# Reading a nanobody interface with holo-[acyl-carrier-protein] synthase

The target is holo-[acyl-carrier-protein] synthase from Bacteroidota: MIIGIGCDIVDHKISESLEWDSKPHTINRILSDEEMMLYDSHKTLNFIAGRFAAKEAILKCLGTGMQDGISLRQIQILKSEDGNPIVQLMGQAKQISDNMGVDAWHLSISHCASYSIAFAIAEKK

The starting binder is a 114-residue nanobody (VHH): QVQLVESGGGLVQAGGSLRLSCAASGSIFNIRIMGWYRQAPGKQRELVAAITRTGSLQYADSVKGRFTLSRDNAKNTVYLQMNSLKPEDTAVYYCNVRKNERYWGQGTQVTVSS

Computed backbone of the complex, before any changes:
């Protein structure tokens, strides 16, 4: 059973004007420690824009915003051995997800030269 | 500001071992990631290993199974145990920490002779 659907799109021009890849305050608010470790190894603009879109899409699935003790760091986008994105929630984001009965997350991220887009589905099996 | 003190480098024969350590001092509250990079002459600086506060690890493929990274959060110190060293491991090894920004040590030379 689908519990929620979320979609978000990020204009790369906006991320460039905010200097996401060079301004530590912006990147620090978006990325968890594990994601930052991946970013520090293989820095790309698509990495940050794609994860921002993905996290916003997941928040839309949960029907909540960044208020009420939720930060984007609580929504981790990691990779499987096959390279597929894996959603791992922590803290308040995990609590909300568990309370809604979410058993599985589905996430797809796509890029073109100017944009990154993400789709998220929250599922109860 | 974060100050990094590296130790443990040197000359070793192929197949040998070294243990590097890096202690962070100064503004050390909330150090997120600690690790090691290396740079051989004429090459780009590359990741060797990194560890988060909770113990999540990343290793370069070239060192997996031979190197072990550990972290003592109470001492803000990271250790790299390097076993089965090869001449290809010869490089300057740089301690790196991530707080809000990245901080680098001055580097310690590791030389592996055949």
């Amino acid at each position: 059973m689908i519990i929620g659907i979320g979609c978000d799109i990020v204009d790369h021009k906006i991320s460039e004007s905010l200097e996401w890849d060079s301004k530590p305050h912006t990147i620090n608010r978006i990325l968890s420690d594990e994601e930052m470790m991946l970013y520090d190894s293989h820095k790309t603009l698509n990495f940050i824009a794609g994860r921002f879109a993905a996290k916003e899409a997941i928040l839309k699935c949960l029907g909540t915003g960044m208020q009420d003790g939720i930060s984007l760091r609580q929504i981790q986008i990691l990779k499987s051995e096959d390279g597929n994105p894996i959603v791992q929630l922590m803290g308040q984001a995990k609590q909300i997800s568990d309370n809604m009965g979410v058993d599985a997350w589905h996430l797809s991220i796509s890029h073109c030269a100017s944009y990154s887009i993400a789709f998220a589905i929250a599922e109860k099996k | 500001q974060v100050q990094l003190v590296e130790s443990g480098g040197g000359l070793v024969q192929a197949g040998g071992s070294l243990r590097l350590s890096c202690a962070a001092s100064g503004s050390i509250f909330n150090i997120r990631i600690m690790g090691w990079y290396r740079q051989a002459p004429g090459k780009q600086r590359e990741l060797v290993a990194a560890i988060t506060r909770t113990g999540s690890l990343q290793y370069a493929d070239s060192v997996k199974g031979r190197f072990t990274l550990s972290r003592d959060n109470a001492k803000n110190t990271v250790y790299l145990q390097m076993n089965s060293l090869k001449p290809e491991d010869t490089a300057v090894y740089y301690c790196n920490v991530r707080k809000n920004e990245r901080y680098w040590g001055q580097g310690t030379q590791v030389t592996v002779s055949s």

The site is mostly helical. One stretch of the target offers Pro24, His25 and Asn28, and a loop through Leu31 and Ser32 leads into a helix where Met36, Met37, Leu38 and Ser41 sit among the acidic Asp33, Glu34 and Asp40. The target's Lys43 and Arg73 add positive charge nearby.

Numbering is sequential along each chain rather than following an antibody scheme, and every substitution is in the binder. All structures and outcomes here are computed, and none has been confirmed by experiment.

## 1. Arginine 102 to glycine

Arg102, in CDR3, rests against the target's Asp40, close to the like charge of its Lys43. Predicted binding under this substitution is severely impaired, and the starting design remains the running best.

The model cannot place the variant with confidence. Glycine removes the charge clash but leaves nothing to reach Asp40, and the extra backbone flexibility may also unsettle the loop.

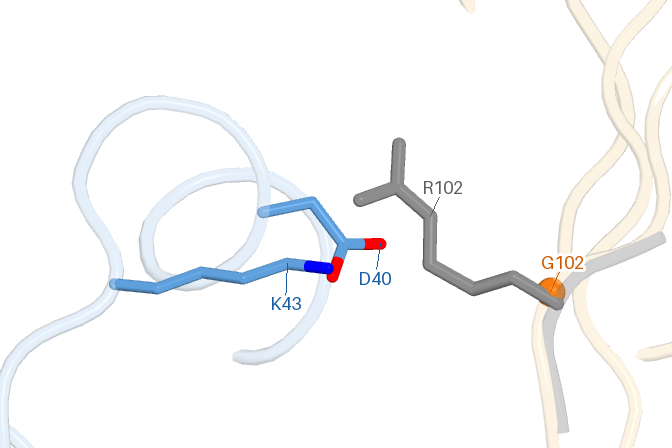
Arginine 102 to glycine, with the old side chain in gray, the new residue in orange and the target's Asp40 and Lys43 in blue. Only one of the repeated predictions is pictured each time, with dashes for its possible hydrogen bonds; the discussion ignores those that don't recur across predictions.

## 2. Serine 56 to glycine

Ser56, in CDR2, lies against the target's Glu34 and hydrogen bonds to it. With glycine here, binding is expected to weaken, so the substitution is dropped.

Gly56 only grazes Glu34 and Met37, and the binder's Arg32 loses its hydrogen bond to the backbone of the target's Ser32. The small serine side chain probably helps seat the binder against the helix.

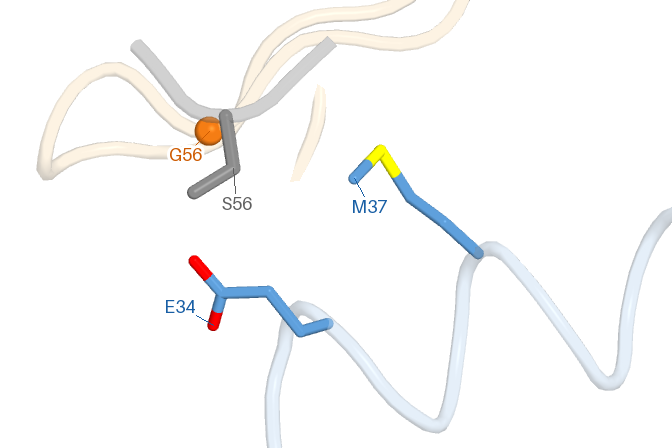
Serine 56 to glycine, near the target's Glu34 and Met37.

## 3. Arginine 102 to aspartate

This variant reverses the charge of the CDR3 residue lying beside the target's Asp40 and Lys43. Modelled binding is far worse than that of the running best, which stands.

No reliable binding arrangement emerges. Aspartate might look like a partner for Lys43, but it is short and would bring a negative charge toward Asp40, plausibly trading one repulsion for a worse one.

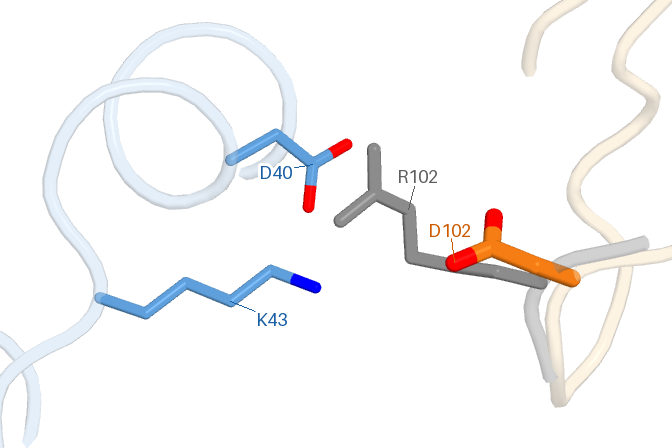
Arginine 102 to aspartate, with the target's Asp40 and Lys43.

## 4. Glutamine 58 to lysine, asparagine 100 to isoleucine

Gln58, in CDR2, touches the target's Met37 and hydrogen bonds to its Ser41. Asn100, in CDR3, hydrogen bonds to the target's Asn28 through both backbone and side chain. Predicted affinity for the double variant stays about the same, and neither substitution is kept.

Lys58 lies along Met37, Leu38 and Ser41, while Ile100 meets Pro24 and His25. New packing may be compensating for the lost hydrogen bonds, though the two effects cannot be separated.

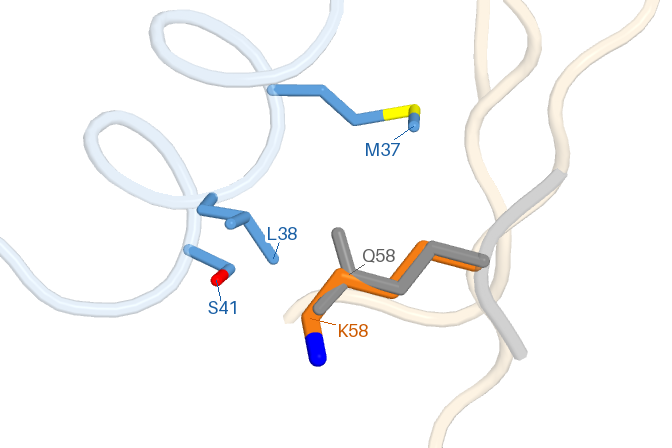
Glutamine 58 to lysine, beside the target's Met37, Leu38 and Ser41.

## 5. Isoleucine 51 to threonine

Ile51, in CDR2, makes only glancing contact with the target's Met37. Following the substitution, the modelled complex shows essentially unchanged binding, and the running best stays.

Thr51 is just as peripheral. The binder's Arg53 loses its salt bridge to the target's Asp33, which suggests that this bridge is not essential by itself.

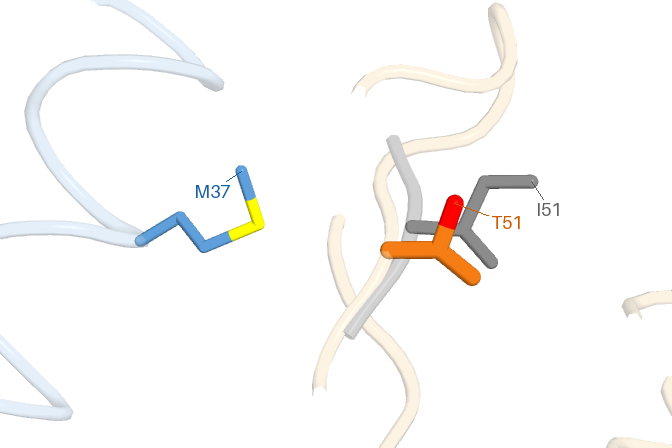
Isoleucine 51 to threonine, near the target's Met37.

## 6. Threonine 54 to isoleucine

Thr54, also in CDR2, has no consistent contact with the target. Predicted affinity is diminished versus the running best, so threonine stays.

Ile54 merely brushes the target's Glu34, and the contacts do not explain the loss. A hydrophobic group beside a carboxylate may simply be a poor match.

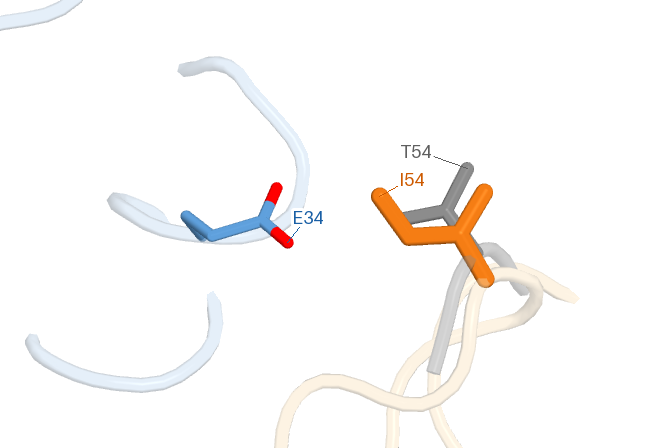
Threonine 54 to isoleucine, near the target's Glu34.

## 7. Isoleucine 33 to alanine

Ile33, in CDR1, presses against the target's Met36 and Met37. Binding with alanine is predicted to be greatly impaired, and the variant is discarded.

The model finds no convincing way to dock it. A lone methyl group probably leaves too much empty space against the hydrophobic middle of the site.

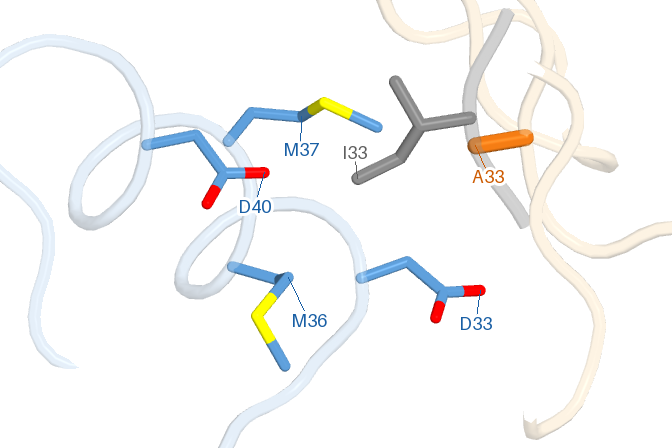
Isoleucine 33 to alanine, with the target's Asp33, Met36, Met37 and Asp40.

## 8. Arginine 32 to serine

Arg32, in CDR1, forms a salt bridge with the target's Asp33 and hydrogen bonds to its Asn28 and the backbone of Leu31 and Ser32, despite the like charge of Arg73 nearby. If serine is introduced, binding is expected to weaken sharply, so arginine stays.

The variant's position on the target becomes uncertain. Arginine's reach and its fan of hydrogen bond donors likely make it an anchor that a short, neutral side chain cannot replace.

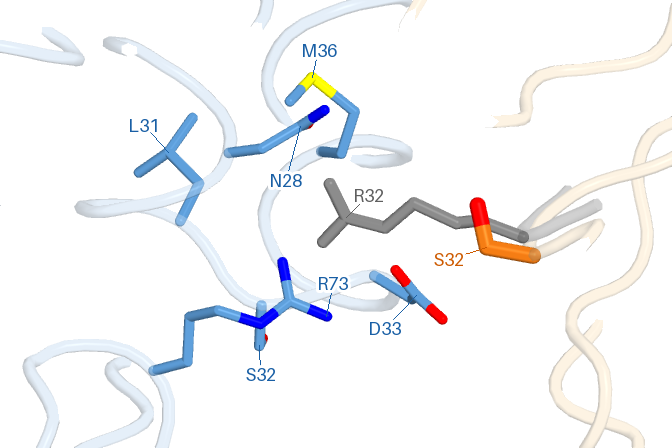
Arginine 32 to serine, among the target's Asn28, Leu31, Ser32, Asp33, Met36 and Arg73.

## 9. Alanine 50 to tryptophan, threonine 52 to histidine

Both CDR2 residues touch the target's Met37, and Thr52 also contacts its Asp33 and Glu34. Computed binding after the pair of substitutions is much worse than that of the running best, and both are dropped.

There is no trustworthy complex to inspect. Rings in place of small side chains could crowd the helix, but either substitution might be responsible.

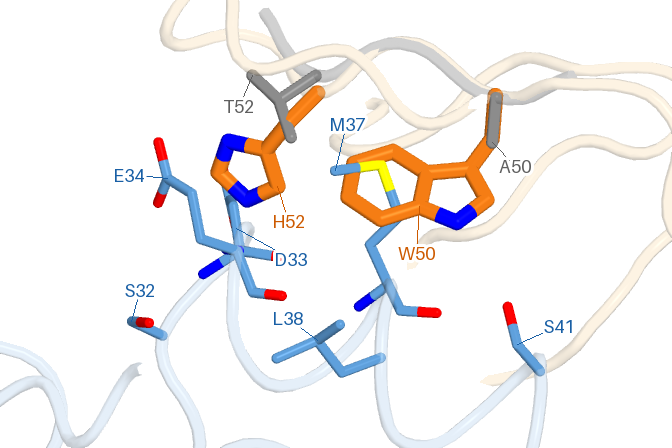
Alanine 50 to tryptophan and threonine 52 to histidine, laid onto the earlier design's pose near the target's Asp33, Glu34 and Met37.

## 10. Isoleucine 33 to valine

This variant trims a carbon from the CDR1 residue that meets the target's Met36 and Met37. Predicted affinity goes up, and the variant becomes the running best.

Val33 still contacts Met37 but no longer Met36, so added contact at this position does not explain the gain. Given the alanine result, the spot seems to need a branched hydrophobic group, with valine perhaps letting its neighbors settle more comfortably.

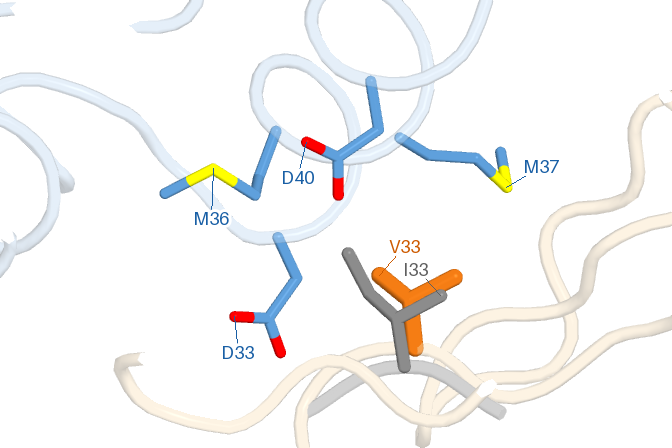
Isoleucine 33 to valine, with the target's Asp33, Met36, Met37 and Asp40.

## 11. Arginine 102 to glutamine

In the running best, Arg102 makes a salt bridge with the target's Asp40 while remaining close to its Lys43. Following the substitution, the complex shows improved binding in the prediction, and Gln102 is carried forward with Val33.

Gln102 stays against Asp40 and hydrogen bonds to both Asp40 and Lys43, and the binder's framework Tyr37 now reaches the target's Ser41. A neutral amide can donate to an acid and accept from a base, which probably suits this mixed pair. Glycine and aspartate lack that combination of reach and versatility.

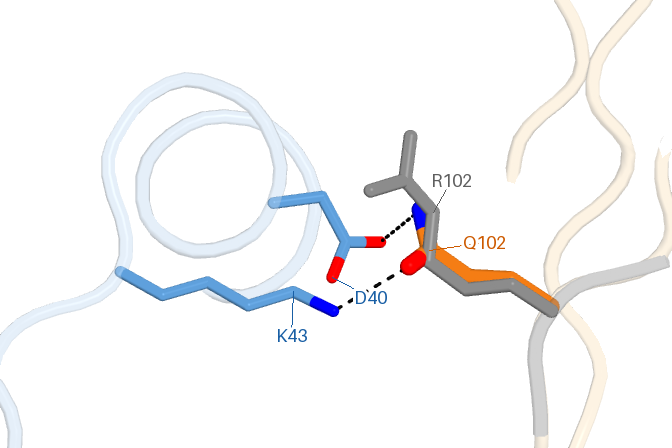
Arginine 102 to glutamine, with the target's Asp40 and Lys43.

## 12. Glutamine 102 to lysine

Gln102 links the target's Asp40 and Lys43 through hydrogen bonds. With lysine, predicted affinity is greatly diminished versus the running best, so glutamine stays.

Lys102 still touches Asp40, but the hydrogen bonds are gone and positive charge again sits near Lys43. Charge is unlikely to be the whole story, since arginine was workable here. Unlike arginine, lysine shows no salt bridge to Asp40 to offset the repulsion.

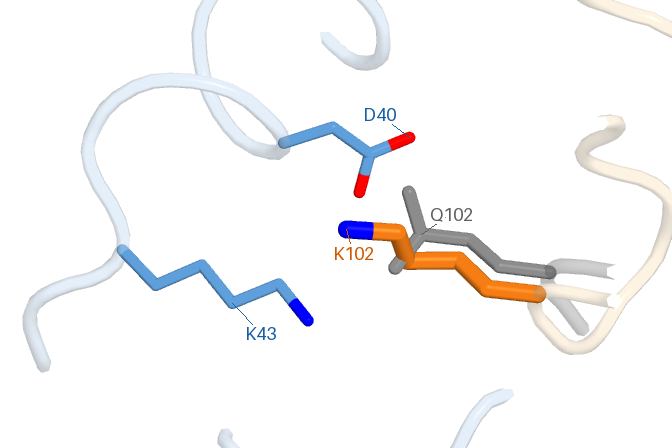
Glutamine 102 to lysine, with the target's Asp40 and Lys43.

## 13. Arginine 53 to serine, serine 56 to proline

In CDR2, Arg53 pairs with the target's Asp33 near its Arg73, and Ser56 rests on its Glu34. Modelled binding under these substitutions is badly impaired, and neither is kept.

Neither new residue holds a steady contact, and the binder shifts. Its Arg32 gives up the hydrogen bonds to the target's Asn28, Leu31 and Ser32, instead pairing with Glu34 and touching Met90. CDR2 may help keep that anchor in register, although the blame cannot be assigned to one substitution.

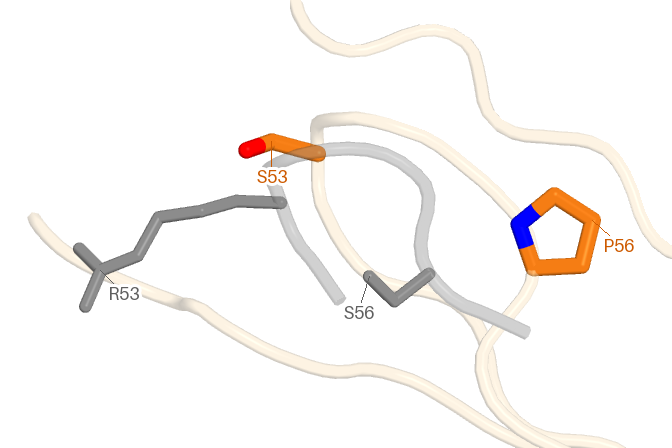
Arginine 53 to serine and serine 56 to proline, with the old binder laid onto the new pose and no target residue close enough to draw.

## 14. Asparagine 100 to serine, glutamate 101 to tyrosine

In CDR3, Asn100 packs against and hydrogen bonds to the target's Asn28, while Glu101 touches its Pro24. If both substitutions are introduced, binding is expected to stay about the same, and the running best is unchanged.

Ser100 keeps only the backbone hydrogen bond to Asn28, and Tyr101 takes over the Pro24 contact. This edge of the interface appears tolerant, though a gain at one position could mask a loss at the other.

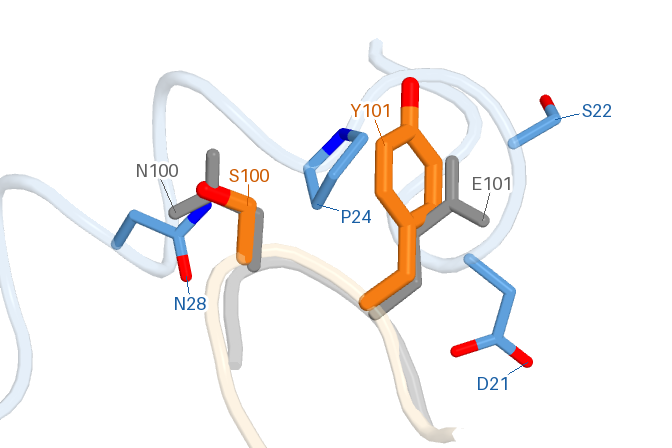
Asparagine 100 to serine and glutamate 101 to tyrosine, near the target's Asp21, Ser22, Pro24 and Asn28.

## 15. Arginine 32 to asparagine, glutamine 102 to tyrosine

Arg32 in CDR1 engages the target's Asn28, Leu31, Ser32, Asp33 and Met36, while Gln102 in CDR3 bonds to its Asp40 and Lys43. Predicted binding after these substitutions is far worse than that of the running best, so both are dropped.

The model settles on no dependable placement. Losing Arg32 could be enough, judging by the serine variant, but tyrosine's own effect remains unknown.

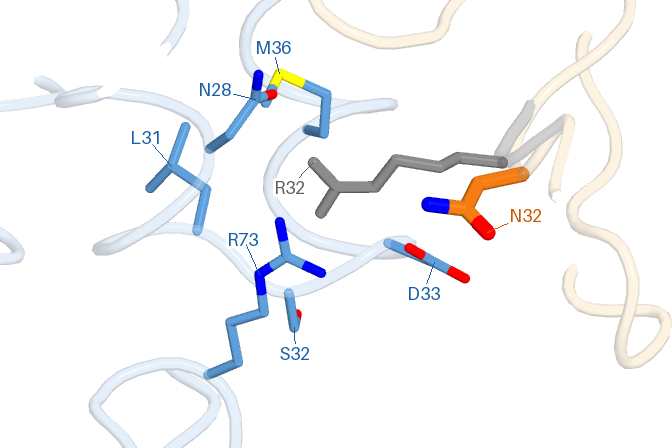
Arginine 32 to asparagine, laid onto the earlier design's pose near the target's Asn28, Leu31, Ser32 and Asp33.

## 16. Alanine 50 to leucine, arginine 98 to glycine

Ala50 in CDR2 touches the target's Met37. Arg98 in CDR3 lies on the target's Met36 and forms a salt bridge with its Asp40, near Lys43. Predicted affinity for this variant drops steeply, and it is set aside.

The complex is too uncertain for its contacts to be read. Crowding at Met37, loss of the Asp40 salt bridge, or both could account for the result.

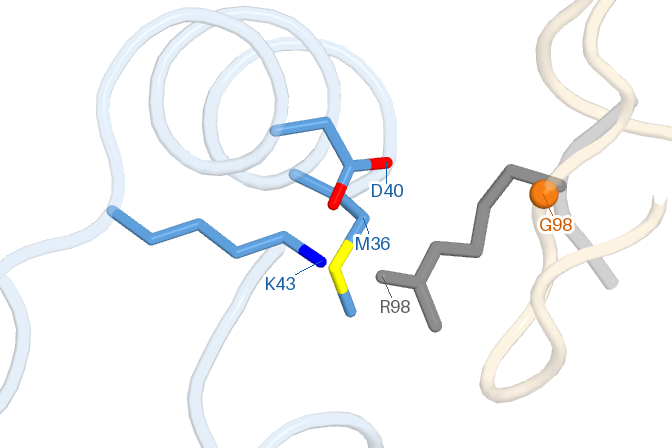
Arginine 98 to glycine, laid onto the earlier design's pose with the target's Met36, Asp40 and Lys43.

## 17. Glutamine 58 to leucine, asparagine 100 to tyrosine

Gln58 in CDR2 contacts the target's Met37 and hydrogen bonds to its Ser41, while Asn100 in CDR3 engages its Asn28. Following the substitutions, the modelled complex shows improved binding, and this variant becomes the running best.

Leu58 nestles against Met37 and Leu38. Tyr100 spreads across Pro24, His25 and Asn28, keeps the backbone hydrogen bond to Asn28 and adds one to the backbone of His25. The earlier lysine and isoleucine pair added packing but gave up the hydrogen bonds at both positions, which may be why it only broke even. Neither leucine nor tyrosine is tested alone, so the credit belongs to the pair.

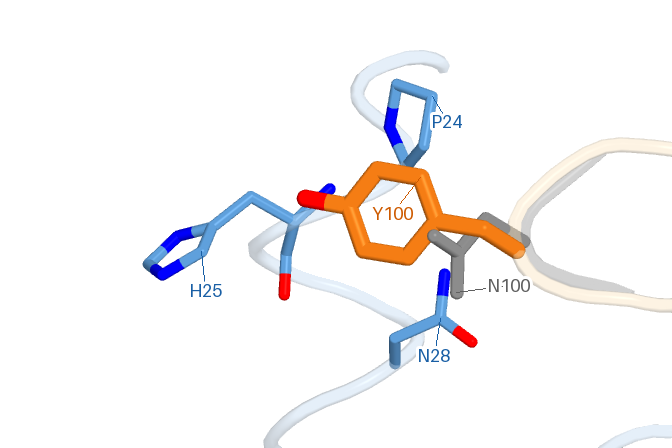
Asparagine 100 to tyrosine, with the target's Pro24, His25 and Asn28.

## 18. Alanine 50 to tyrosine

Ala50, in CDR2, sits directly against the target's Met37. With tyrosine, predicted affinity is sharply diminished versus the running best, so alanine stays.

The model cannot confidently seat this variant. Here position 50 changes alone, and the result suggests there is no room for a large side chain. That also fits the paired variants containing tryptophan and leucine.

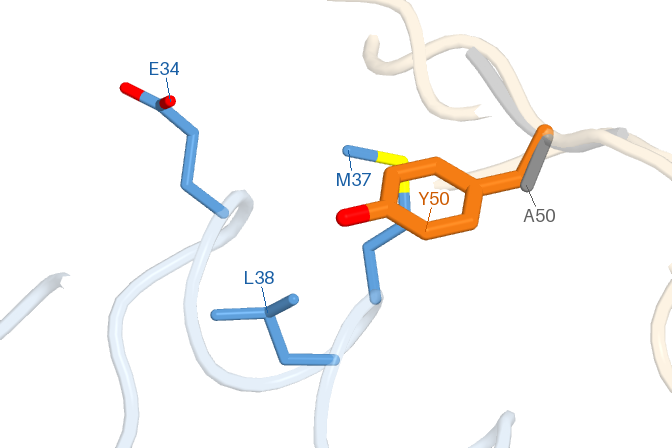
Alanine 50 to tyrosine, laid onto the earlier design's pose near the target's Glu34, Met37 and Leu38.

## The resulting design

The overall best is variant 17, which carries isoleucine 33 to valine, glutamine 58 to leucine, asparagine 100 to tyrosine and arginine 102 to glutamine. It is predicted to bind far better than the starting design, and its interface is modelled with confidence.

Its sequence is: QVQLVESGGGLVQAGGSLRLSCAASGSIFNIRVMGWYRQAPGKQRELVAAITRTGSLLYADSVKGRFTLSRDNAKNTVYLQMNSLKPEDTAVYYCNVRKYEQYWGQGTQVTVSS

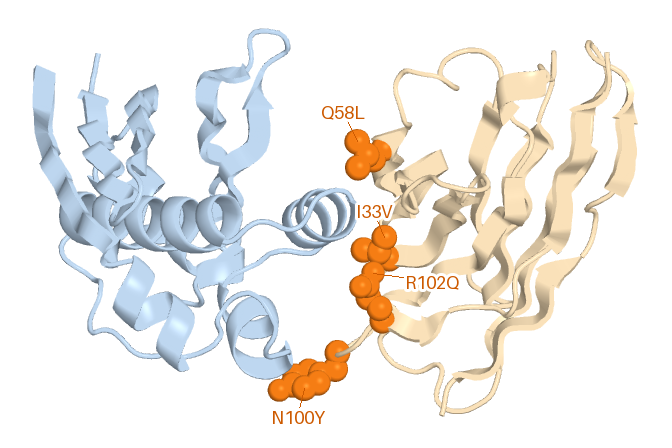
The whole final complex, with the target in pale blue, the binder in pale orange and the side chains that differ from the start as orange spheres.

## What this target wants from a binder

The predictions favor a polar anchor beside a closely fitted hydrophobic patch. The binder's Arg32 is the anchor, gripping the target's Asp33, Asn28 and loop backbone. Around the target's Met37, they favor valine at binder position 33 and a small residue at 50, with Thr52 and Ser56 lying along the same helix.

At the target's Asp40 and Lys43, the favored binder residue at 102 is glutamine. Arg98 supplies a salt bridge to Asp40, though its importance is never isolated. At the edges, Leu58 and Tyr100 are favored as a pair, covering the target's Leu38 and its Pro24 to Asn28 stretch.

The predictions argue against shortening the binder's Arg32, shrinking position 33 to alanine, adding bulk at 50, or placing isoleucine at 54, glycine at 56, or glycine, aspartate or lysine at 102.